A phenylalanine in a loop is the only aromatic residue at this site on the citrate lyase acyl carrier protein of Haemophilus influenzae. Much of the rest is strand, mixing acidic, polar and aliphatic side chains. Our binder is an antibody Fv, numbered sequentially along each chain.

Target: MKITKVAVAGTLESSDVQVRVQPFDSLDIEINSSVAKQFGEQIEATVREVLAKLGITAAQVIVEDKGALDCVLQARVKAAAMRATDEMINWEAVL

Starting design: VH: QVQLQESGPGLVKPSQTLSLTCSFSGFSLSAGAYHAGWIRQPSGKGLEWLAYISGKGNALYNPSLKSRLTISKDTSKNQVSLKITSVTAADTAVYFCARNHMGFDDYWGQGTLVTVSS VL: DIQMTQSTSSLSASVGDRVTITCRASQRIDGLLAWYQQKPGKAVKLLIYYASNLGSGVPSRFSGSGSGTDYTLTISSLQQEDFATYFCQQFYSTSYTFGQGTKLEIK

Predicted complex (target, then binder):
Amino acid sequence: MKITKVAVAGTLESSDVQVRVQPFDSLDIEINSSVAKQFGEQIEATVREVLAKLGITAAQVIVEDKGALDCVLQARVKAAAMRATDEMINWEAVL
Amino acid sequence: QVQLQESGPGLVKPSQTLSLTCSFSGFSLSAGAYHAGWIRQPSGKGLEWLAYISGKGNALYNPSLKSRLTISKDTSKNQVSLKITSVTAADTAVYFCARNHMGFDDYWGQGTLVTVSS
Amino acid sequence: DIQMTQSTSSLSASVGDRVTITCRASQRIDGLLAWYQQKPGKAVKLLIYYASNLGSGVPSRFSGSGSGTDYTLTISSLQQEDFATYFCQQFYSTSYTFGQGTKLEIK
């Protein structure tokens, strides 16, 4: 999947996460989290896993986490990435 | 408190390289989803974005100026630097450092004037 | 590049007035728009992000609205300290662009 435009998913509200995805020539993942000291590595691993399942190898992915559950984080990353591409979506791989 | 402060040469001769440094406090590029970068304003004109750098050192440049720009960071000193090569009078401007968060610039420095003159 | 147009370059008003400043994008930007306040010799201040969200420490007399291509900044009751230049900026693309600015002057 190729990232061709900017997209945002989620909010900056408590217990949510906001994800901005934008075009870039390599993979750059930037995370700010209210729980980064305890869960920072797990949060990054979740983001990387979702991007890998979508076949994304080049993008900037900017994450502002306000204490979201892992399933919310996954959903926001998927939504932002899917909005940021012009390609046909493989729903079986995304689901 | 987030603060950014620009430092620059004041006066640069045409064809030389303009170098700017931004010193910041109250945040770290390595500890968050913050980018830092540069915006300029020629006298009596609008704002023009130049470049951002991520905490991992990945840079985005204004495409119209990309061939002349280099942004770099020193995370241990909380500094971001910009170089502009082959300057002309058109590069005379106030240069602002800013923190970018999720695409918008939430904190700016006071700006530093750079004049390109023979 | 997405062009941001502030059709009014200068606006005169009095303390207490309701003031509206407009910004138009050359294409839809999905509310990914910020408003900034600039005073000479001072750091630029973020007023509004995501078209309508108040920046930190920004007085409630400031508000933002709009969608698609058309956006506005409103000051409900102008104060002495609000005389400044106001810029919009899109962050819908990574070729970030600003409006030309609207200077708000005392009448």

Every structure and outcome here is a computed prediction, and none has been tested by experiment.

## Trial 1: Heavy-chain 102 and light-chain 91

What happens with asparagine in place of heavy-chain Met102 and glutamine in place of light-chain Phe91? The pair underperforms the starting design, our first baseline, in silico. In CDR-H3, methionine lies against the target's Gln18, Val19, Arg20 and Ile62, whereas asparagine only grazes that surface. In CDR-L3, the backbone hydrogen bond to target Arg20 disappears. Either loss could matter, and both swaps are dropped.

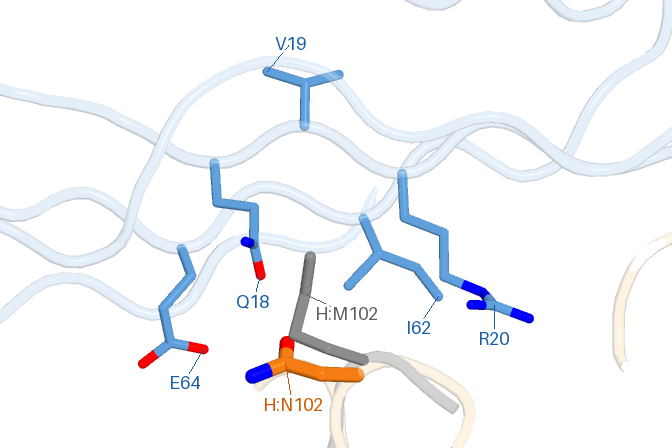
Asparagine in place of heavy-chain Met102, with the old side chain gray, the new one orange, and target Gln18, Val19, Arg20, Ile62 and Glu64 blue. These views use one predicted model apiece and draw its polar contacts as dashes; the text follows the consensus of the predictions, so the two can differ.

## Trial 2: Heavy-chain 56

How does tyrosine fare in place of heavy-chain Lys56, in CDR-H2? It is predicted to be neutral, so lysine stays. Lysine hydrogen-bonds to the backbone of target Ile29 but sits near the like-charged target Arg48. Tyrosine removes that repulsion, rests against target Ile29 and bonds to target Glu44. However, the pose shifts and other CDR-H2 hydrogen bonds break, perhaps cancelling the gain.

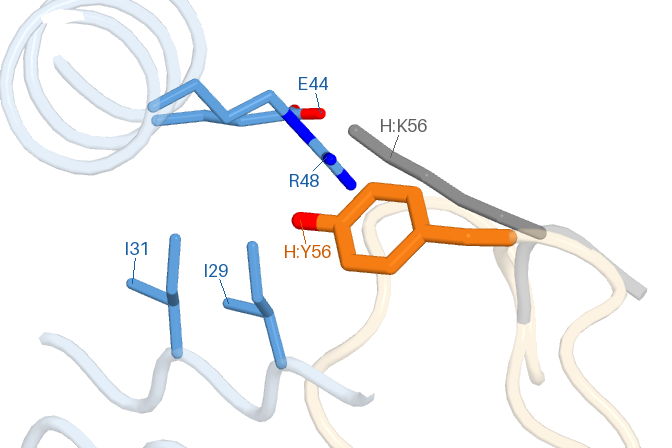
Tyrosine in place of heavy-chain Lys56 near target Ile29, Glu44 and Arg48, with the old binder laid onto the new pose.

## Trial 3: Heavy-chain 32 and 58

What about tryptophan in place of heavy-chain Gly32, with leucine in place of heavy-chain Asn58? Together they are predicted to be strongly deleterious, and neither is kept. From CDR-H1, tryptophan presses against target Ile31, Asn32 and Ala36, where glycine makes little contact. In CDR-H2, leucine still meets target Phe24 and Asp28 but cannot hydrogen-bond to the aspartate. Bulk in the first loop or the missing bond could be responsible.

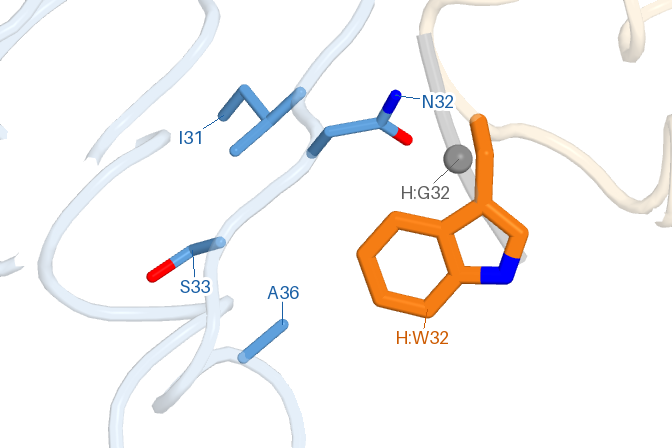
Tryptophan in place of heavy-chain Gly32, beside target Ile31, Asn32, Ser33 and Ala36.

## Trial 4: Heavy-chain 32

And serine in place of heavy-chain Gly32? This design outperforms the baseline in silico and replaces it. Glycine merely brushes the strand, while serine lies against target Glu30, hydrogen-bonds to the backbone of target Ile31 and bonds through its own backbone to target Asn32. A small hydroxyl side chain seems, in this setting, to suit the strand's available polar groups.

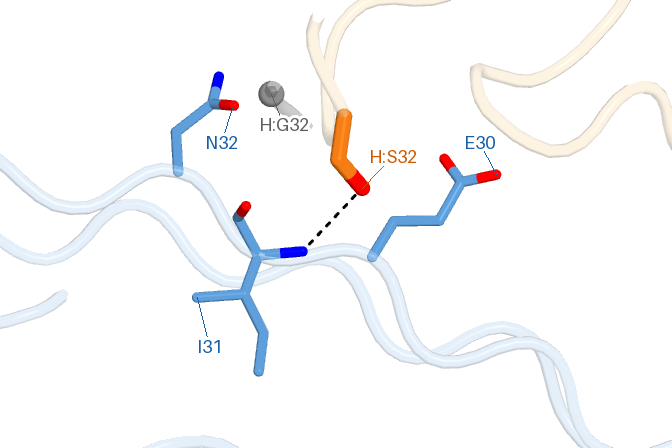
Serine in place of heavy-chain Gly32, beside target Glu30, Ile31 and Asn32.

## Trial 5: Heavy-chain 55

What would you expect from histidine in place of heavy-chain Gly55, in CDR-H2? It underperforms in silico, and glycine remains. A backbone hydrogen bond to target Glu30 gives way to simple packing, and heavy-chain Ala33 stops resting against target Glu30 and Ile31. Glycine may allow a loop shape that histidine adopts less easily.

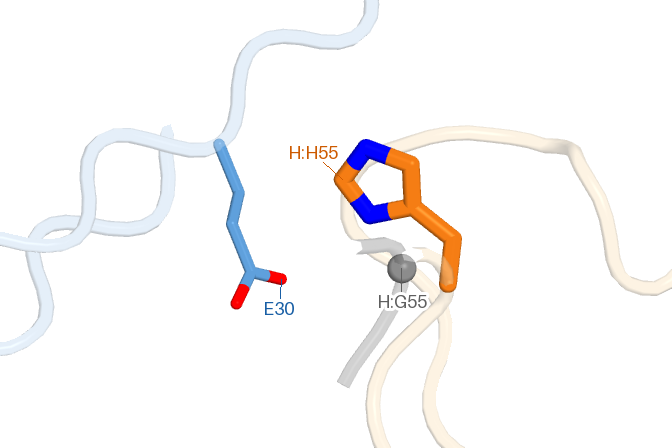
Histidine in place of heavy-chain Gly55, next to target Glu30.

## Trial 6: Heavy-chain 59

Does isoleucine in place of heavy-chain Ala59 change anything? The prediction is neutral, so the baseline stands. Both residues only skim target Phe24 from CDR-H2, suggesting that the added hydrophobic bulk is poorly placed to cover the ring.

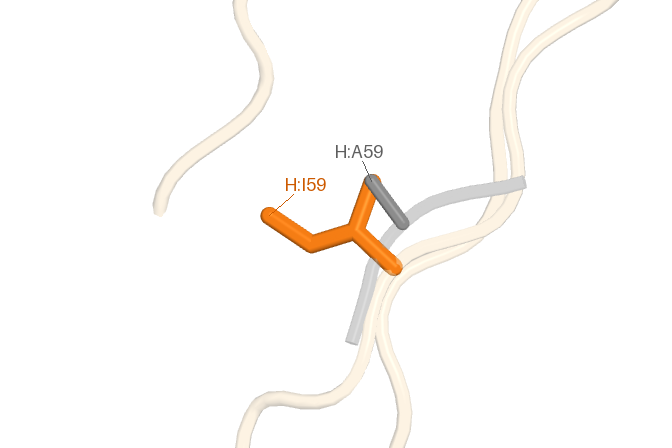
Isoleucine in place of heavy-chain Ala59, with no target residue close enough to draw.

## Trial 7: Heavy-chain 32 and 35

What follows from glycine in place of heavy-chain Ser32, plus lysine in place of heavy-chain His35? The combination is predicted to be deleterious and is discarded. In CDR-H1, histidine hydrogen-bonds to target Glu30 and leans on target Ile62. Lysine trades these for a salt bridge to the glutamate. Meanwhile the serine's bonds vanish, as do those from heavy-chain Ser54 and Gly55. The salt bridge apparently cannot repay these losses, though we cannot blame either swap alone.

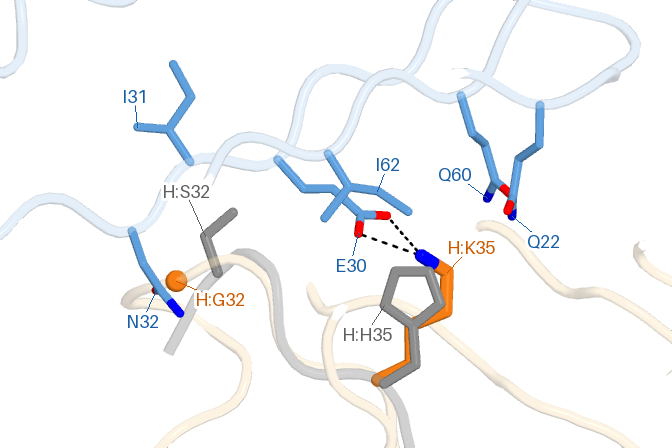
Lysine in place of heavy-chain His35 and glycine in place of heavy-chain Ser32, near target Glu30, Ile31, Asn32 and Ile62.

## Trial 8: Heavy-chain 35

How about the opposite charge, glutamate in place of heavy-chain His35? In silico it roughly matches the baseline and is not adopted. Glutamate gives up the contacts with target Glu30 and Ile62 and hydrogen-bonds to target Gln60, which looks like an even exchange.

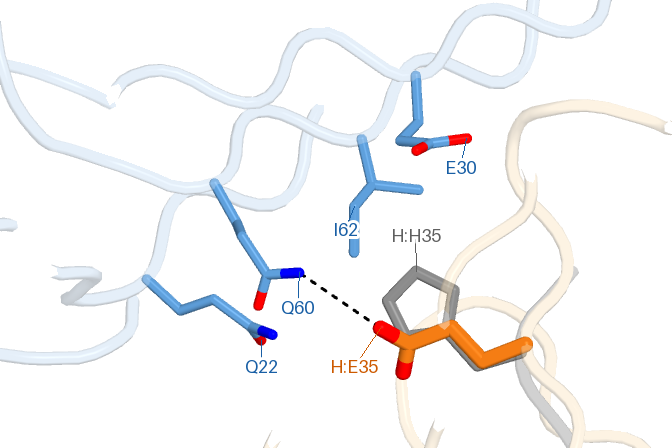
Glutamate in place of heavy-chain His35, among target Gln22, Glu30, Gln60 and Ile62.

## Trial 9: Heavy-chain 35

What does proline do in place of heavy-chain His35? It too is predicted to be neutral, leaving the baseline unchanged. Proline makes no lasting contact with the target, so histidine's contacts with target Glu30 and Ile62 probably contribute little.

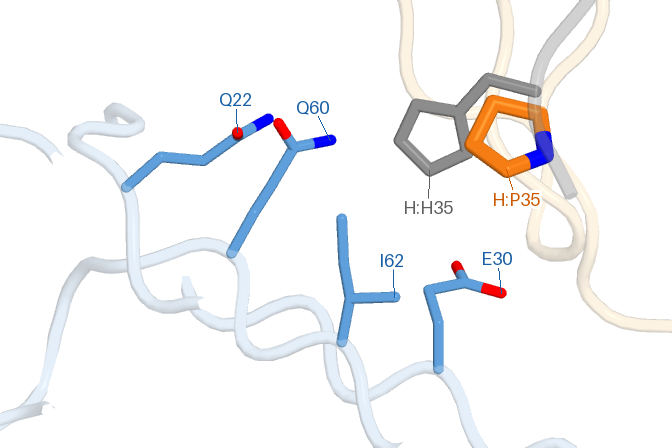
Proline in place of heavy-chain His35, with target Gln22, Glu30, Gln60 and Ile62.

## Trial 10: Heavy-chain 31

Where does threonine in place of heavy-chain Ala31 leave us? It slightly outperforms the baseline in silico and is carried forward. Either residue makes only glancing contact with target Asn32, so any benefit is probably indirect. Its CDR-H1 neighbour, heavy-chain Ser32, gains a hydrogen bond to target Glu30, and heavy-chain Ser54 settles against the same glutamate.

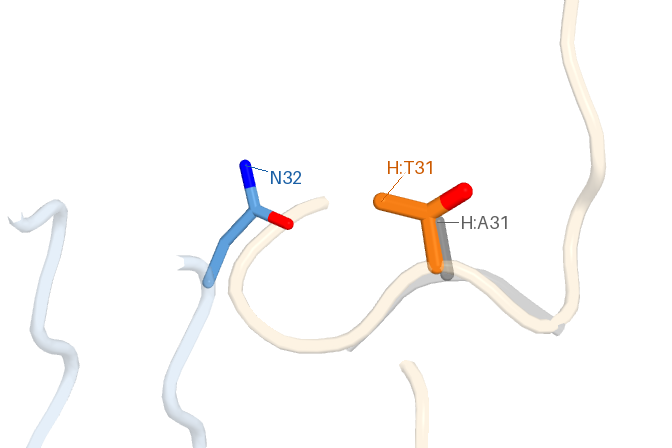
Threonine in place of heavy-chain Ala31, near target Asn32.

## Trial 11: Light-chain 91

What comes of leucine in place of light-chain Phe91? The swap is predicted to be neutral and is set aside. The hydrogen bond to target Arg20 comes from the backbone and survives, so the ring appears dispensable. Its loss alongside glutamine in trial 1 could reflect either swap made there.

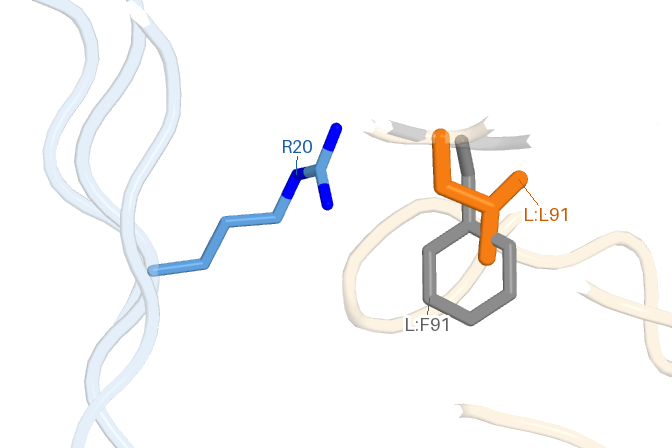
Leucine in place of light-chain Phe91, beside target Arg20.

## Trial 12: Heavy-chain 36

Does threonine in place of heavy-chain Ala36 matter? It makes little difference in silico, and alanine stays. Neither residue engages the target steadily from this CDR-H1 position. Nearby hydrogen bonds rearrange and heavy-chain Met102 gains packing, with no evident net effect.

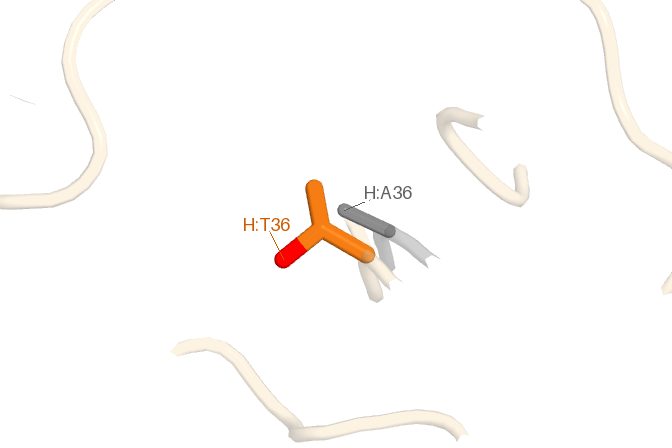
Threonine in place of heavy-chain Ala36, with no target residue within drawing range.

## Trial 13: Heavy-chain 35 and 104

What if we put phenylalanine in place of heavy-chain His35 and tyrosine in place of heavy-chain Phe104? The pair is predicted to be beneficial and becomes the baseline. Where histidine rests on target Ile62, phenylalanine spans target Gln60 as well. In CDR-H3, tyrosine just reaches target Leu12, whereas the old ring has no steady contact. Broader nonpolar packing is a plausible explanation, but neither swap is tested alone, so the credit belongs to the pair.

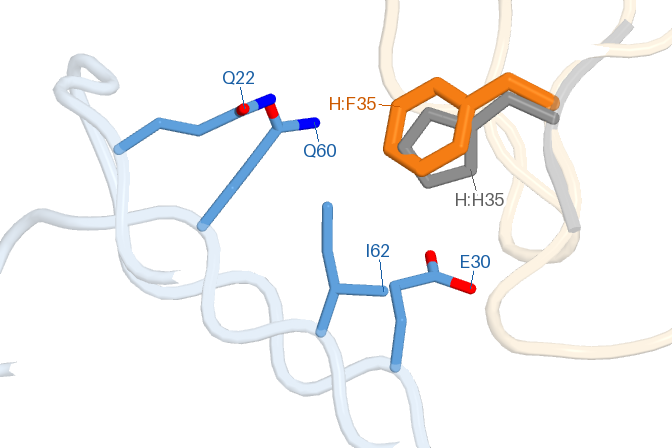
Phenylalanine in place of heavy-chain His35, among target Gln22, Glu30, Gln60 and Ile62.

## Trial 14: Heavy-chain 102

How does the design respond to tyrosine in place of heavy-chain Met102? It underperforms by a wide margin in silico, so methionine stays. Methionine now stretches across target Gln18, Arg20, Ile62, Val63 and Glu64, with a backbone hydrogen bond to the arginine. Tyrosine loses that bond and the packing against target Gln18 and Val63. A rigid ring probably cannot follow this surface as a flexible chain does.

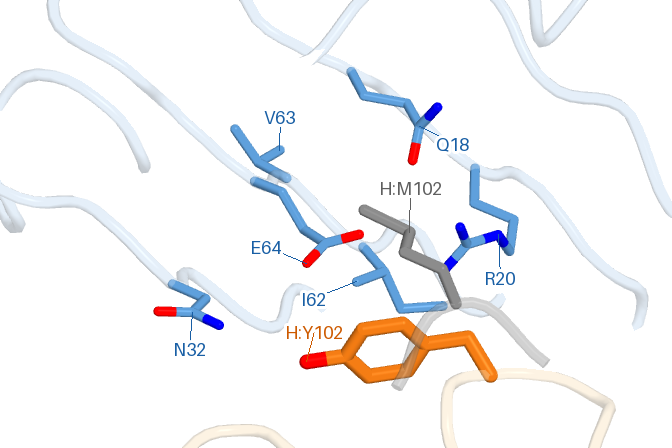
Tyrosine in place of heavy-chain Met102, near target Gln18, Arg20, Ile62, Val63 and Glu64.

## Trial 15: Heavy-chain 102

And isoleucine in place of heavy-chain Met102? This is also predicted to be strongly deleterious and is dropped. Isoleucine packs against only target Arg20 and Glu64, and the backbone bond is gone. Hydrophobicity alone seems insufficient, and methionine's unbranched reach is the likelier asset.

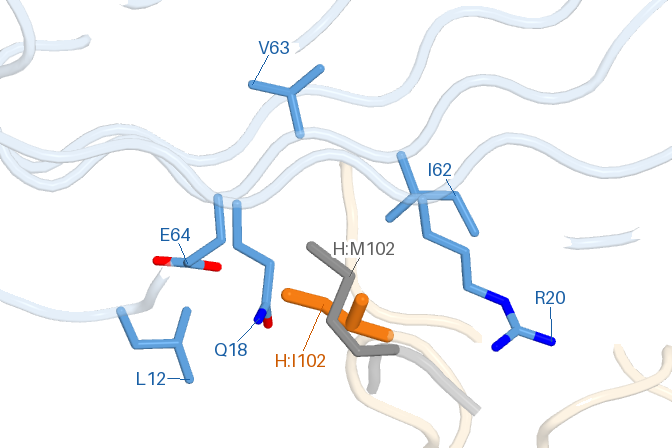
Isoleucine in place of heavy-chain Met102, near target Gln18, Arg20, Ile62, Val63 and Glu64.

## Trial 16: Heavy-chain 58

What does leucine in place of heavy-chain Asn58 do by itself? It comes out about level with the baseline in silico and is not kept. Contact with target Phe24 and Asp28 persists without the hydrogen bond. That points to tryptophan as the problem in trial 3, although the baseline has since changed.

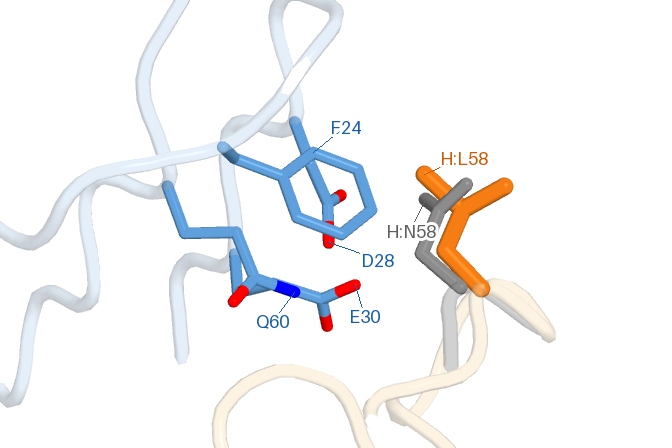
Leucine in place of heavy-chain Asn58, with target Phe24, Asp28, Glu30 and Gln60.

## Trial 17: Heavy-chain 32

What happens now with glycine in place of heavy-chain Ser32? The reversal is predicted to be neutral, and serine is retained. The bonds to target Glu30 and Ile31 go, but glycine's backbone bonds to target Asn32, and neighbouring CDR-H1 residues gather against that asparagine. Serine's earlier advantage therefore seems to depend on its surroundings.

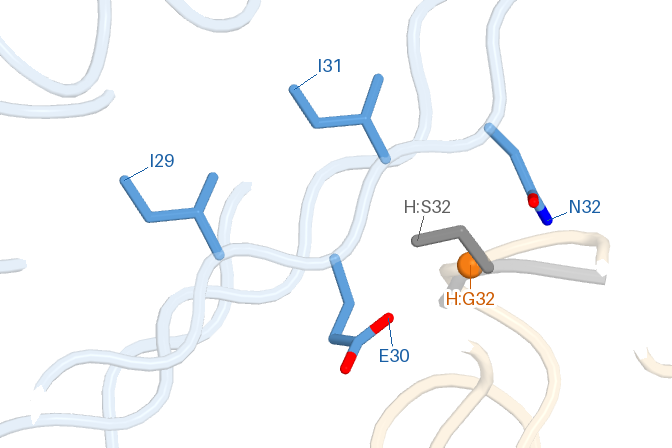
Glycine in place of heavy-chain Ser32, beside target Ile29, Glu30, Ile31 and Asn32.

## What the predictions favor

The best design overall comes from trial 13 and far outperforms the start in silico. Its new residues are heavy-chain Thr31, Ser32, Phe35 and Tyr104, and its interface is modelled with confidence.

Final design: VH: QVQLQESGPGLVKPSQTLSLTCSFSGFSLSTSAYFAGWIRQPSGKGLEWLAYISGKGNALYNPSLKSRLTISKDTSKNQVSLKITSVTAADTAVYFCARNHMGYDDYWGQGTLVTVSS VL: DIQMTQSTSSLSASVGDRVTITCRASQRIDGLLAWYQQKPGKAVKLLIYYASNLGSGVPSRFSGSGSGTDYTLTISSLQQEDFATYFCQQFYSTSYTFGQGTKLEIK

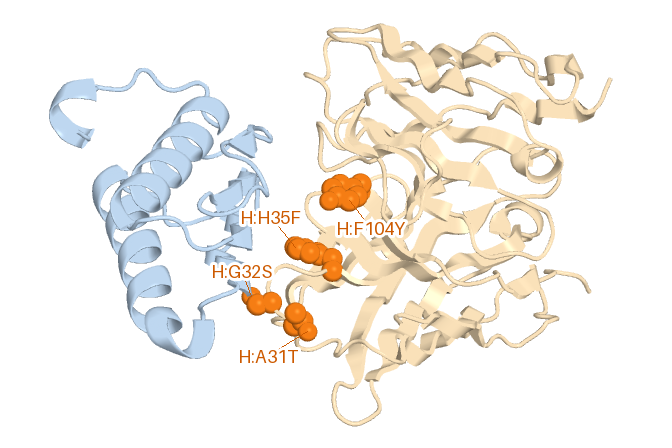
The whole final complex, with the target pale blue, the binder pale orange and the side chains that differ from the start as orange spheres.

So what does this target want? Most clearly, the predictions favor long, flexible methionine at heavy-chain 102, lying across the strands that carry target Arg20 and Ile62. They disfavor both the aromatic and the branched replacement tried there.

Along target Asp28 to Asn32, they favor small residues that permit hydrogen bonding: serine or, in some settings, glycine at heavy-chain 32, glycine at heavy-chain 55 and, slightly, threonine at heavy-chain 31. Bulk is best avoided at heavy-chain 55 and probably at heavy-chain 32. Phenylalanine at heavy-chain 35, over target Gln60 and Ile62, is favored together with tyrosine at heavy-chain 104.

Heavy-chain Ser54 and His101 and light-chain Tyr50 supply further modelled hydrogen bonds, though no swap tests them. Heavy-chain 56 tolerates tyrosine, while heavy-chain 58 and light-chain 91 tolerate leucine. Several designs gain a salt bridge yet underperform in silico, so the predictions favor preserving close fit over adding charge pairs.